# Fitting a nanobody to a lipoyl-binding domain

How does a binder grip a surface where acidic and basic side chains sit beside small hydrophobic ones, among strands and loops? Each polar group it covers gives up water and needs a new partner, and each nonpolar patch needs a close fit. That is the problem posed by this bacterial lipoyl-binding domain-containing protein.

Target sequence: MFVDVTVPQFAEGATRIKLNRWLCAVGDQVAEAQEIAEATTDKIAVSIEAPAAGRLAEILIEPGEAVSVGQAIGRIETT

Starting nanobody: QVQLQESGGGLVQAGGSLRLSCAASGSRGVFAFMGWYRQAPGKQRELVAHSDFFGDPDYADSVKGRFTISRDNAKNTVYLQMNSLKPEDTAVYYCNAEKIRGLDRTDEYWGQGTQVTVSS

Modelled complex:
């Protein structure tokens, strides 16, 4: 079973979100709420959390690429 | 669990310098803000310096021109270079860091503090 890692809304009116880096690699085990990616806006840097415990199965967005609120950037394989 | 550990405090003569460091452990994530507060006995804790992720500083008026904040995002570490120290700078200096995880989801962390004593 797979769960998408999505970009949350970090602040009202935040725009120009870019993925800065991944804190995990494909194959790593992650816990629910674990910080697994870092994003920046034109105002702040923020962390993106794993939505569930499991294994990071896919990375869909590479560092430096623009992303939008709600966009899937990776997938976690749960049990 | 996030832990902030200060170092670099101590006793110094007036006019001297100290460099404080604060390293964050227990988290690989990003801190949107890192900074320093201080509290002298019998006084309220006050902001000394604050840095956003991009290195943009904000200083208390009492330290402008004497103190410089910087951070190393790769090490989750913030520094405070304190020059031209005065007896009035004597206080416990606390590291502070903030994470932003979403709308109205801000987590704040504090170190245990490091004593800075400036003698004449």
């Amino acid at each position: 079973m797979f769960v998408d890692v999505t970009v949350p809304q970090f602040a009202e009116g935040a725009t120009r979100i870019k993925l800065n880096r991944w804190l995990c690699a494909v194959g790593d085990q992650v816990a629910e709420a674990q910080e697994i990616a870092e994003a920046t806006t034109d105002k702040i840097a923020v962390s993106i959390e794993a939505p569930a415990a499991g294994r990071l199965a896919e990375i869909l967005i590479e560092p430096g690429e623009a992303v939008s609120v709600g966009q899937a950037i990776g997938r976690i394989e749960t049990t | 669990q996030v832990q902030l550990q200060e170092s670099g405090g101590g006793l110094v003569q007036a006019g001297g310098s100290l460099r404080l460091s604060c390293a964050a452990s227990g988290s690989r994530g990003v801190f949107a803000f890192m900074g320093w507060y201080r509290q002298a006995p019998g006084k309220q804790r006050e902001l000394v310096a604050h840095s956003d992720f991009f290195g943009d500083p904000d200083y208390a008026d009492s330290v402008k021109g004497r103190f410089t904040i910087s951070r190393d995002n790769a090490k989750n570490t913030v520094y405070l270079q304190m020059n031209s120290l005065k007896p009035e700078d004597t206080a416990v200096y606390y590291c502070n860091a903030e994470k932003i995880r979403g709308l109205d989801r801000t987590d704040e962390y504090w170190g245990q503090g490091t004593q800075v004593t400036v003698s004449s």

Every structure and every verdict on binding here comes from computation, with no experiment behind it. Residues are numbered sequentially along each chain, not by an antibody scheme. Each round changes a nanobody residue in one of its binding loops, CDR1 to CDR3, and compares the outcome with the reference, the best design so far. The first reference is the starting nanobody, which the model cannot place reliably on the target.

## Round 1: tryptophan in place of Phe54

What does a larger aromatic ring do in CDR2?

Result: The ranking is essentially unchanged, and the reference stays. Neither version settles into a reliable position, so there are no contacts to compare.

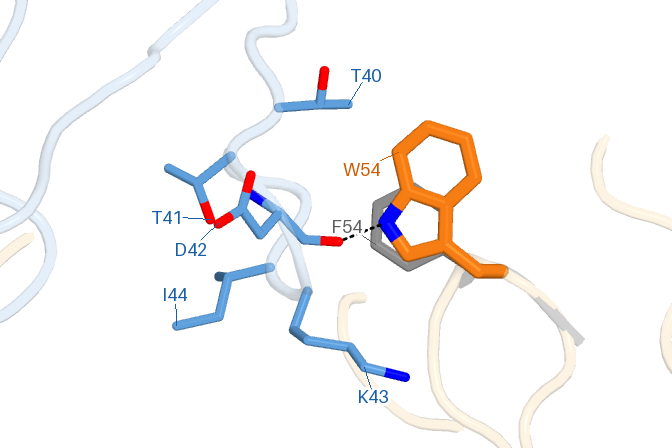
Tryptophan (orange, new) in place of Phe54 (gray, old), with target residues Thr40 to Ile44 in blue. Only one of the repeated predictions is pictured each time, with dashes for its possible hydrogen bonds; only those that persist from model to model count as bonds in the text.

## Round 2: alanine in place of Leu103

What if this CDR3 side chain shrinks to a methyl group?

Result: The design ranks lower and is dropped. Alanine offers less hydrophobic surface, but with the binding geometry still uncertain, no contact explains the decline.

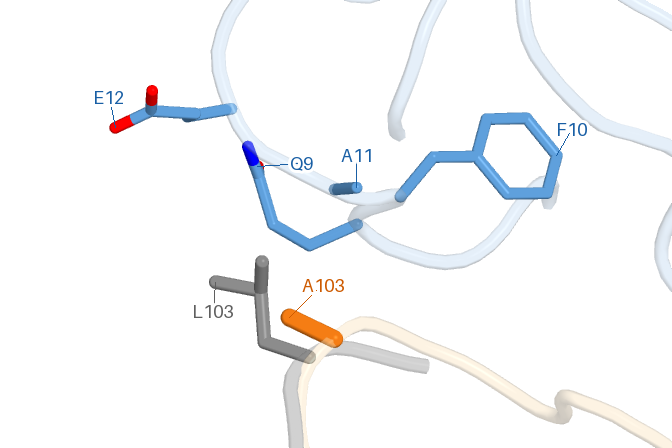
Alanine in place of Leu103, with target residues Gln9 to Glu12.

## Round 3: tyrosine in place of Leu103

And what if the same position carries an aromatic ring with a hydroxyl?

Result: This also ranks lower, and leucine stays. The nanobody's placement remains unresolved, leaving the cause open.

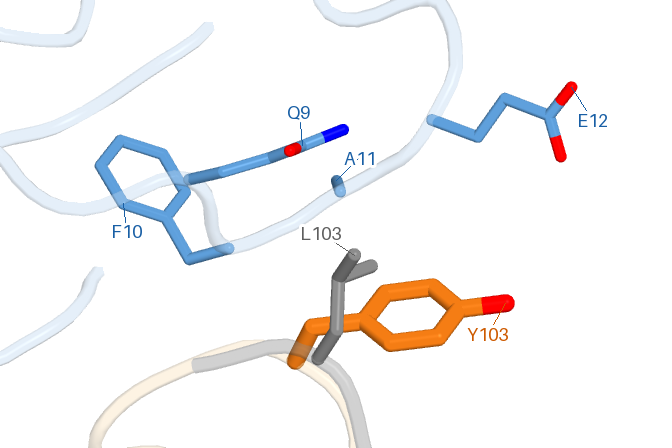
Tyrosine in place of Leu103, with target residues Gln9 to Glu12.

## Round 4: serine in place of Val30

What happens when a branched, nonpolar side chain in CDR1 becomes small and polar?

Result: The modelled interface improves greatly, and this design becomes the reference. A well-defined complex now appears. Ser30 hydrogen-bonds to the target's Arg21 and Glu38, and its backbone also bonds to Glu38. A hydroxyl can both donate and accept hydrogen bonds, which plausibly suits these opposite charges as valine cannot.

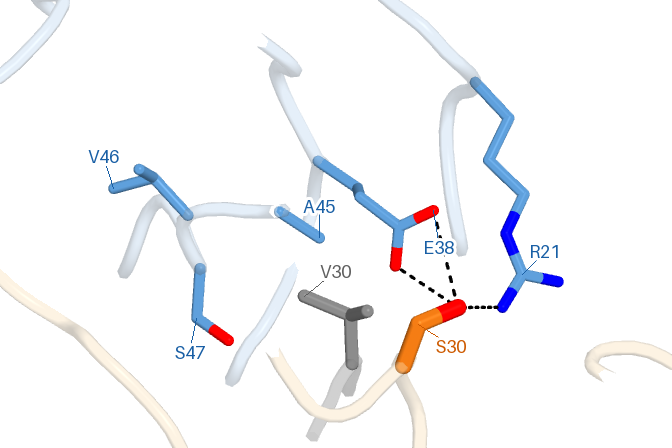
Serine in place of Val30, with target residues including Arg21 and Glu38.

## Round 5: tryptophan in place of Phe54

How does this CDR2 change fare with Ser30 present?

Result: The design ranks higher and is the new reference. Phe54 lay against the target's Thr41, Asp42 and Lys43. Trp54 rests on Thr40, Asp42 and Lys43 and hydrogen-bonds to the backbone of Thr41. Its ring NH, which phenylalanine lacks, probably suits this polar loop. A change that made no difference earlier can matter once the binder has a defined position.

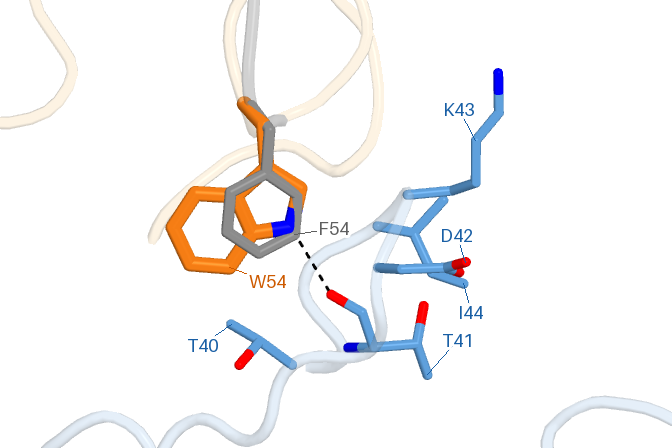
Tryptophan in place of Phe54, with target residues Thr40 to Ile44.

## Round 6: isoleucine in place of Leu103

Does it matter where this CDR3 side chain branches?

Result: The ranking holds about level, so Leu103 remains. Both residues make a backbone-to-backbone hydrogen bond with the target's Gln9 and lean on Gln9 and Ala11. Isoleucine also touches Phe10, to no clear benefit. Either medium-sized aliphatic group seems to serve.

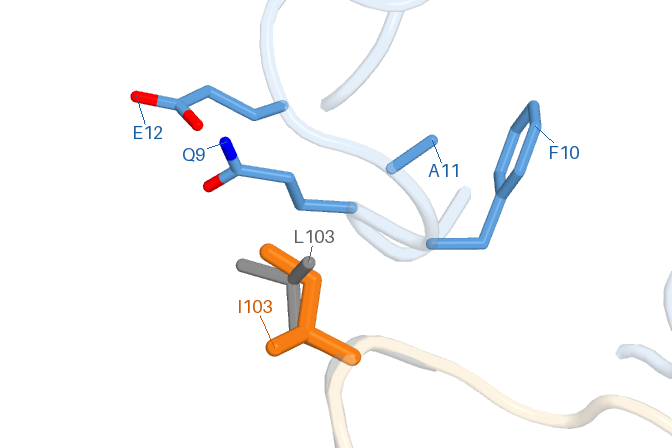
Isoleucine in place of Leu103, with target residues Gln9 to Glu12.

## Round 7: glutamate in place of Arg101

What follows from reversing a charge in CDR3?

Result: The modelled interface deteriorates sharply, and the change is discarded. Arg101 formed a salt bridge with the target's Glu49; with glutamate, no dependable complex emerges. Repulsion from Glu49 and nearby Glu35 is a likely contributor.

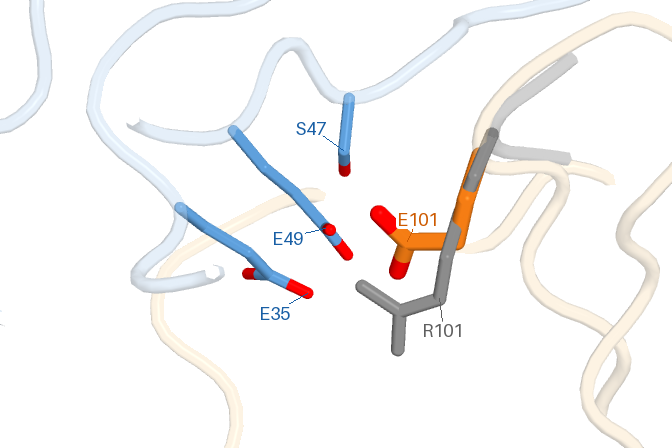
Glutamate in place of Arg101, with target residues Glu35, Ser47 and Glu49.

## Round 8: asparagine in place of Arg101

How does a short, neutral amide do at this position?

Result: It ranks far lower, and arginine stays. Asn101 touches the target's Glu49 without the salt bridge. The nanobody's Gly29 gains a backbone hydrogen bond to Glu35, but its Lys99 and Ile100 lose their packing against the target's Ser47 and Ile44, respectively. Asparagine may be too small to make up for the lost ion pair.

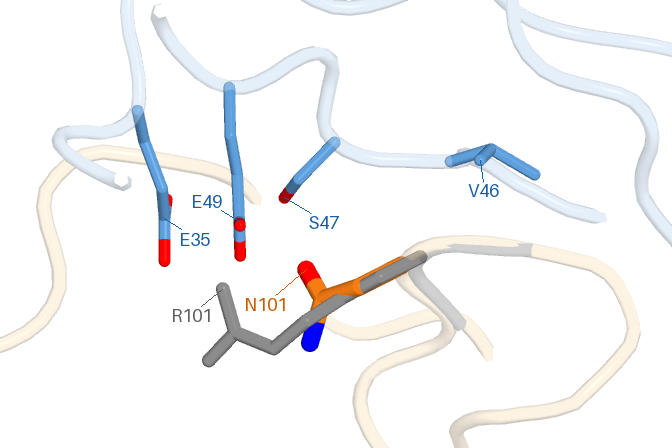
Asparagine in place of Arg101, with target residues including Glu35, Ser47 and Glu49.

## Round 9: tryptophan in place of Arg101

What about a large, neutral ring system here?

Result: The modelled interface improves, making this the reference. The salt bridge goes, and Trp101 spreads across the target's Glu35, Ser47 and Glu49. The nanobody's Lys99 trades packing on Glu35 and Ser47 for a hydrogen bond to Ser47, while Ile100 loses contact with the target's Ile44.

Positive charge is therefore dispensable here. Arginine and tryptophan both have long reach and a flat face, so coverage may be what glutamate and asparagine lack.

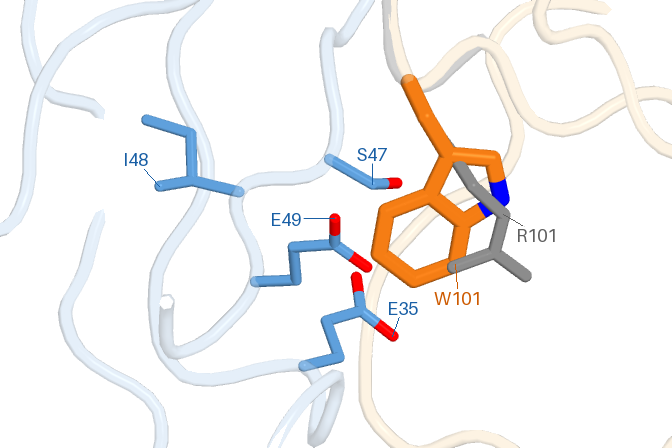
Tryptophan in place of Arg101, with target residues including Glu35, Ser47 and Glu49.

## Round 10: leucine in place of Phe53

Are aromatic and aliphatic side chains interchangeable at this CDR2 position?

Result: Leucine ranks lower and is not kept. Phe53 covered the target's Thr40, Ile44 and Ala45 and made a backbone-to-backbone hydrogen bond with Lys43. Leu53 retains only Ala45.

The nanobody's Trp54 picks up the target's Ile44, but Ala32 and Phe33 lose it, and Asp52 stops packing on the target's Lys43. The ring appears to seat its neighbours as well as itself.

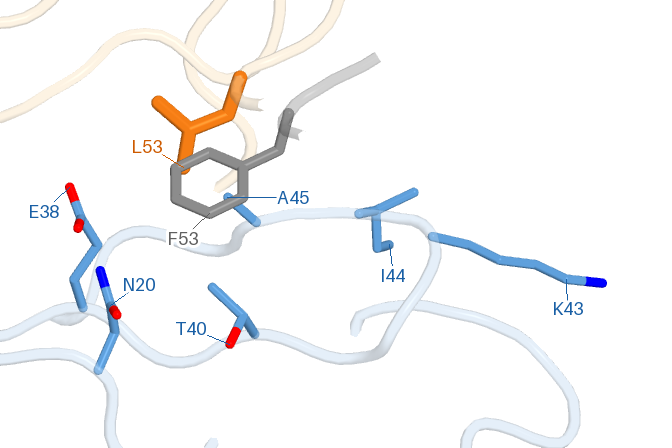
Leucine in place of Phe53, with target residues including Thr40, Lys43, Ile44 and Ala45.

## Round 11: valine in place of Gly29

What does adding a side chain do at this CDR1 glycine?

Result: The ranking falls steeply, so glycine stays. Gly29 only grazed the target's Arg21, Leu23, Glu35 and Glu38, yet with valine the model cannot place the nanobody reliably. There may be too little room, or the loop may need glycine's backbone freedom.

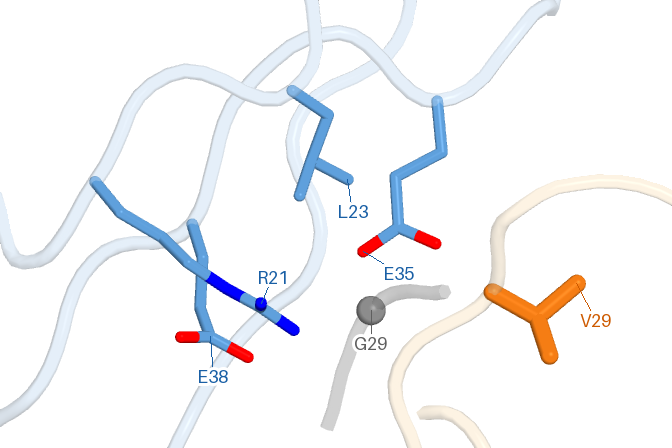
Valine in place of Gly29, with target residues Arg21, Leu23, Glu35 and Glu38.

## Round 12: proline in place of Ile100

What comes of stiffening the CDR3 backbone?

Result: The modelled interface deteriorates markedly, and the reference stands. Pro100 keeps isoleucine's backbone hydrogen bond with the target's Ser47 and adds contact with Ile44, while the nanobody's Lys99 regains packing on Ser47.

However, the nanobody's Ala32 leaves the target's Ile44, and its Asp52 loses both packing and a salt bridge with Lys43. Proline's constraint may shift how the other loops sit.

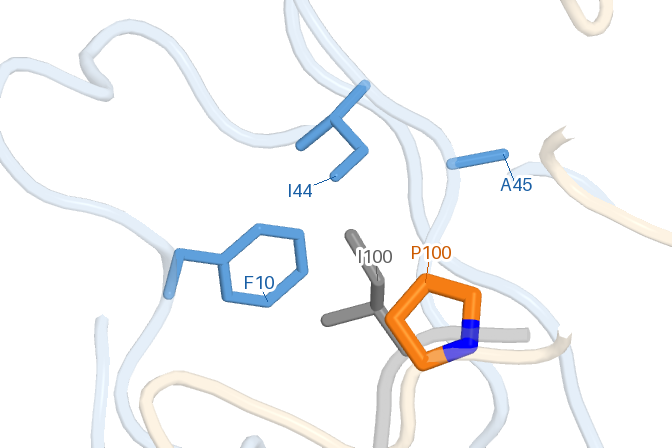
Proline in place of Ile100, with target residues Phe10, Ile44 and Ala45.

## Round 13: histidine in place of Lys99

How does an imidazole ring compare with a long amine in CDR3?

Result: Histidine ranks far lower and is set aside. Lys99 made a salt bridge with the target's Glu35 and a hydrogen bond to Ser47; without it, the complex becomes uncertain. Shorter and mostly neutral, histidine probably supplies neither the reach nor the charge.

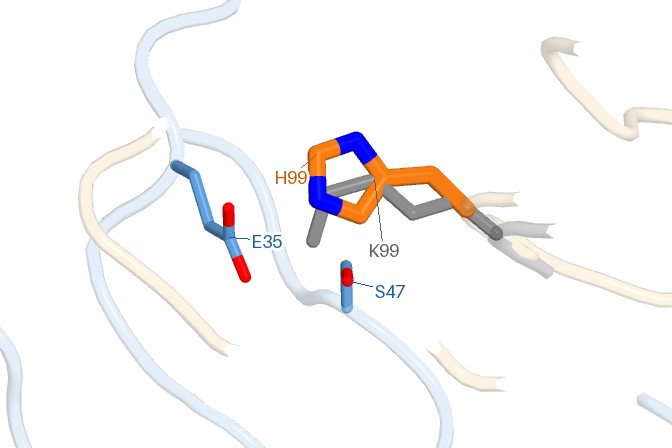
Histidine in place of Lys99, with target residues Glu35 and Ser47.

## Round 14: phenylalanine in place of Ser30

What happens with an aromatic ring at this CDR1 position?

Result: The modelled interface deteriorates, and serine stays. Phe30 lies against the target's Glu38 and keeps the backbone bond to it, but the side-chain hydrogen bonds to Arg21 and Glu38 vanish.

The nanobody's Trp54 gains packing on the target's Thr41 and Ile44, while Ala32 and Phe33 lose theirs on Ile44, and Asp52 on Lys43. Both added bulk and the missing hydroxyl could contribute.

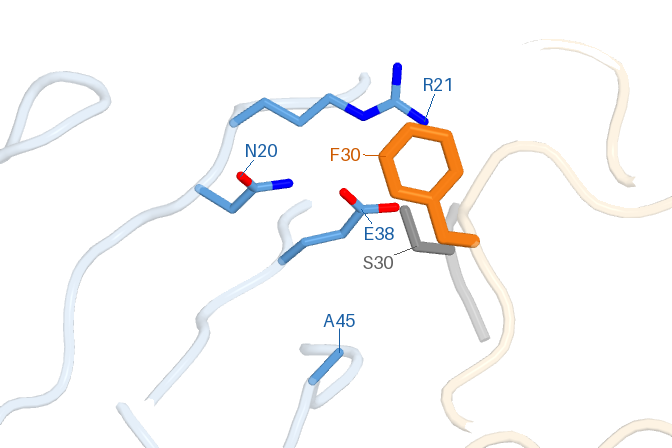
Phenylalanine in place of Ser30, with target residues including Arg21 and Glu38.

## Round 15: proline in place of Phe31

How does CDR1 respond to a backbone constraint?

Result: The design ranks lower and is not carried forward. Phe31 just brushed the target's Ala45, and Pro31 makes no lasting contact. The nanobody's Ser30 loses its side-chain bond to the target's Glu38, and Ala32 and Asp52 lose packing on Ile44 and Lys43, respectively. Proline likely distorts the loop that positions Ser30.

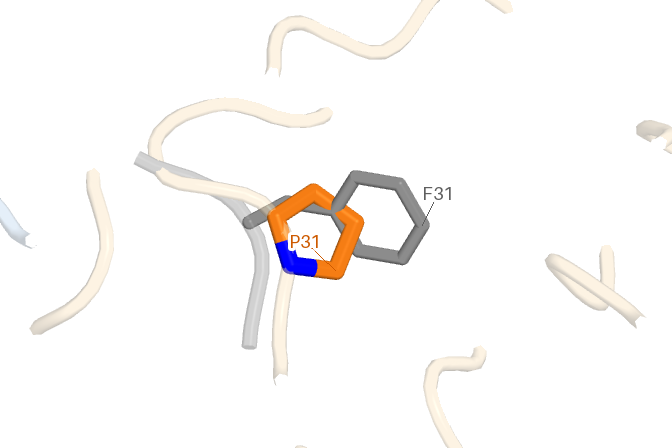
Proline in place of Phe31, with no target residue near enough to be drawn.

## Round 16: threonine in place of Ser30

What difference does an extra methyl group make in CDR1?

Result: Threonine ranks lower, leaving the reference as it is. Thr30 preserves serine's hydrogen bonds to the target's Arg21 and Glu38, and the nanobody's Lys99 gains packing on Glu35 and Ser47. Yet its Ala32 and Phe33 come away from the target's Ile44, and Asp52 stops packing on Lys43. Taken with valine and phenylalanine, this suggests that small size matters alongside the hydroxyl.

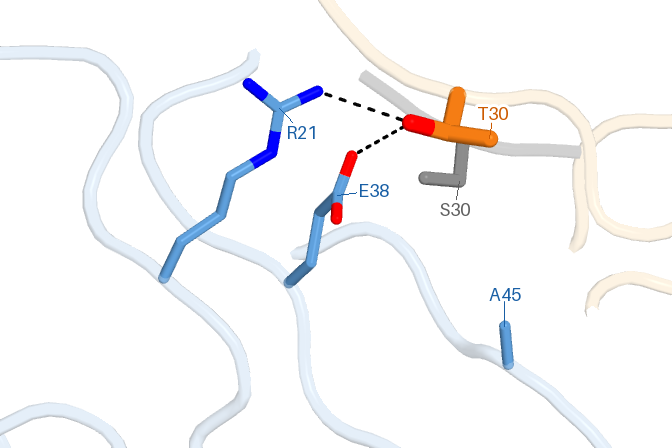
Threonine in place of Ser30, with target residues Arg21, Glu38 and Ala45.

## What this target wants from a binder

The best design is the reference from round 9, carrying serine in place of Val30, tryptophan in place of Phe54 and tryptophan in place of Arg101. It ranks far higher than the start, and its interface is predicted with confidence.

Final nanobody: QVQLQESGGGLVQAGGSLRLSCAASGSRGSFAFMGWYRQAPGKQRELVAHSDFWGDPDYADSVKGRFTISRDNAKNTVYLQMNSLKPEDTAVYYCNAEKIWGLDRTDEYWGQGTQVTVSS

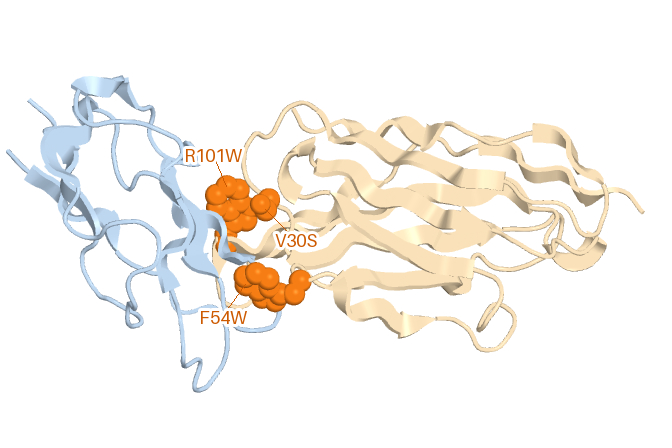
The final complex, target pale blue and nanobody pale orange, with the side chains that differ from the start as orange spheres.

In CDR1, the predictions favor a small, unbranched hydroxyl at position 30, facing the target's Arg21 and Glu38, with glycine before it. The nanobody's Arg28 adds hydrogen bonds to the target's Arg21 and Leu23, while its Ala32 and Phe33 cover Ile44.

In CDR2, they favor aromatic rings: Phe53 over the target's Thr40, Ile44 and Ala45, and Trp54 bonding to the backbone of Thr41 and Asp42. Beside them, Asp52 pairs with the target's Lys43.

In CDR3, they favor a long cation at position 99 for the target's Glu35, a broad ring at 101 across Glu35, Ser47 and Glu49, and leucine or isoleucine at 103 against Gln9 to Ala11. The nanobody's Ile100 bonds through its backbone to the target's Ser47, and its Arg105 pairs with Glu49.

The predictions disfavor added bulk at nanobody positions 29 and 30, proline at 31 or 100, leucine at 53, histidine at 99, and acidic or short polar side chains at 101. Be wary, too, of any change that gains a local contact while loosening the modelled hold on the target's Lys43 and Ile44.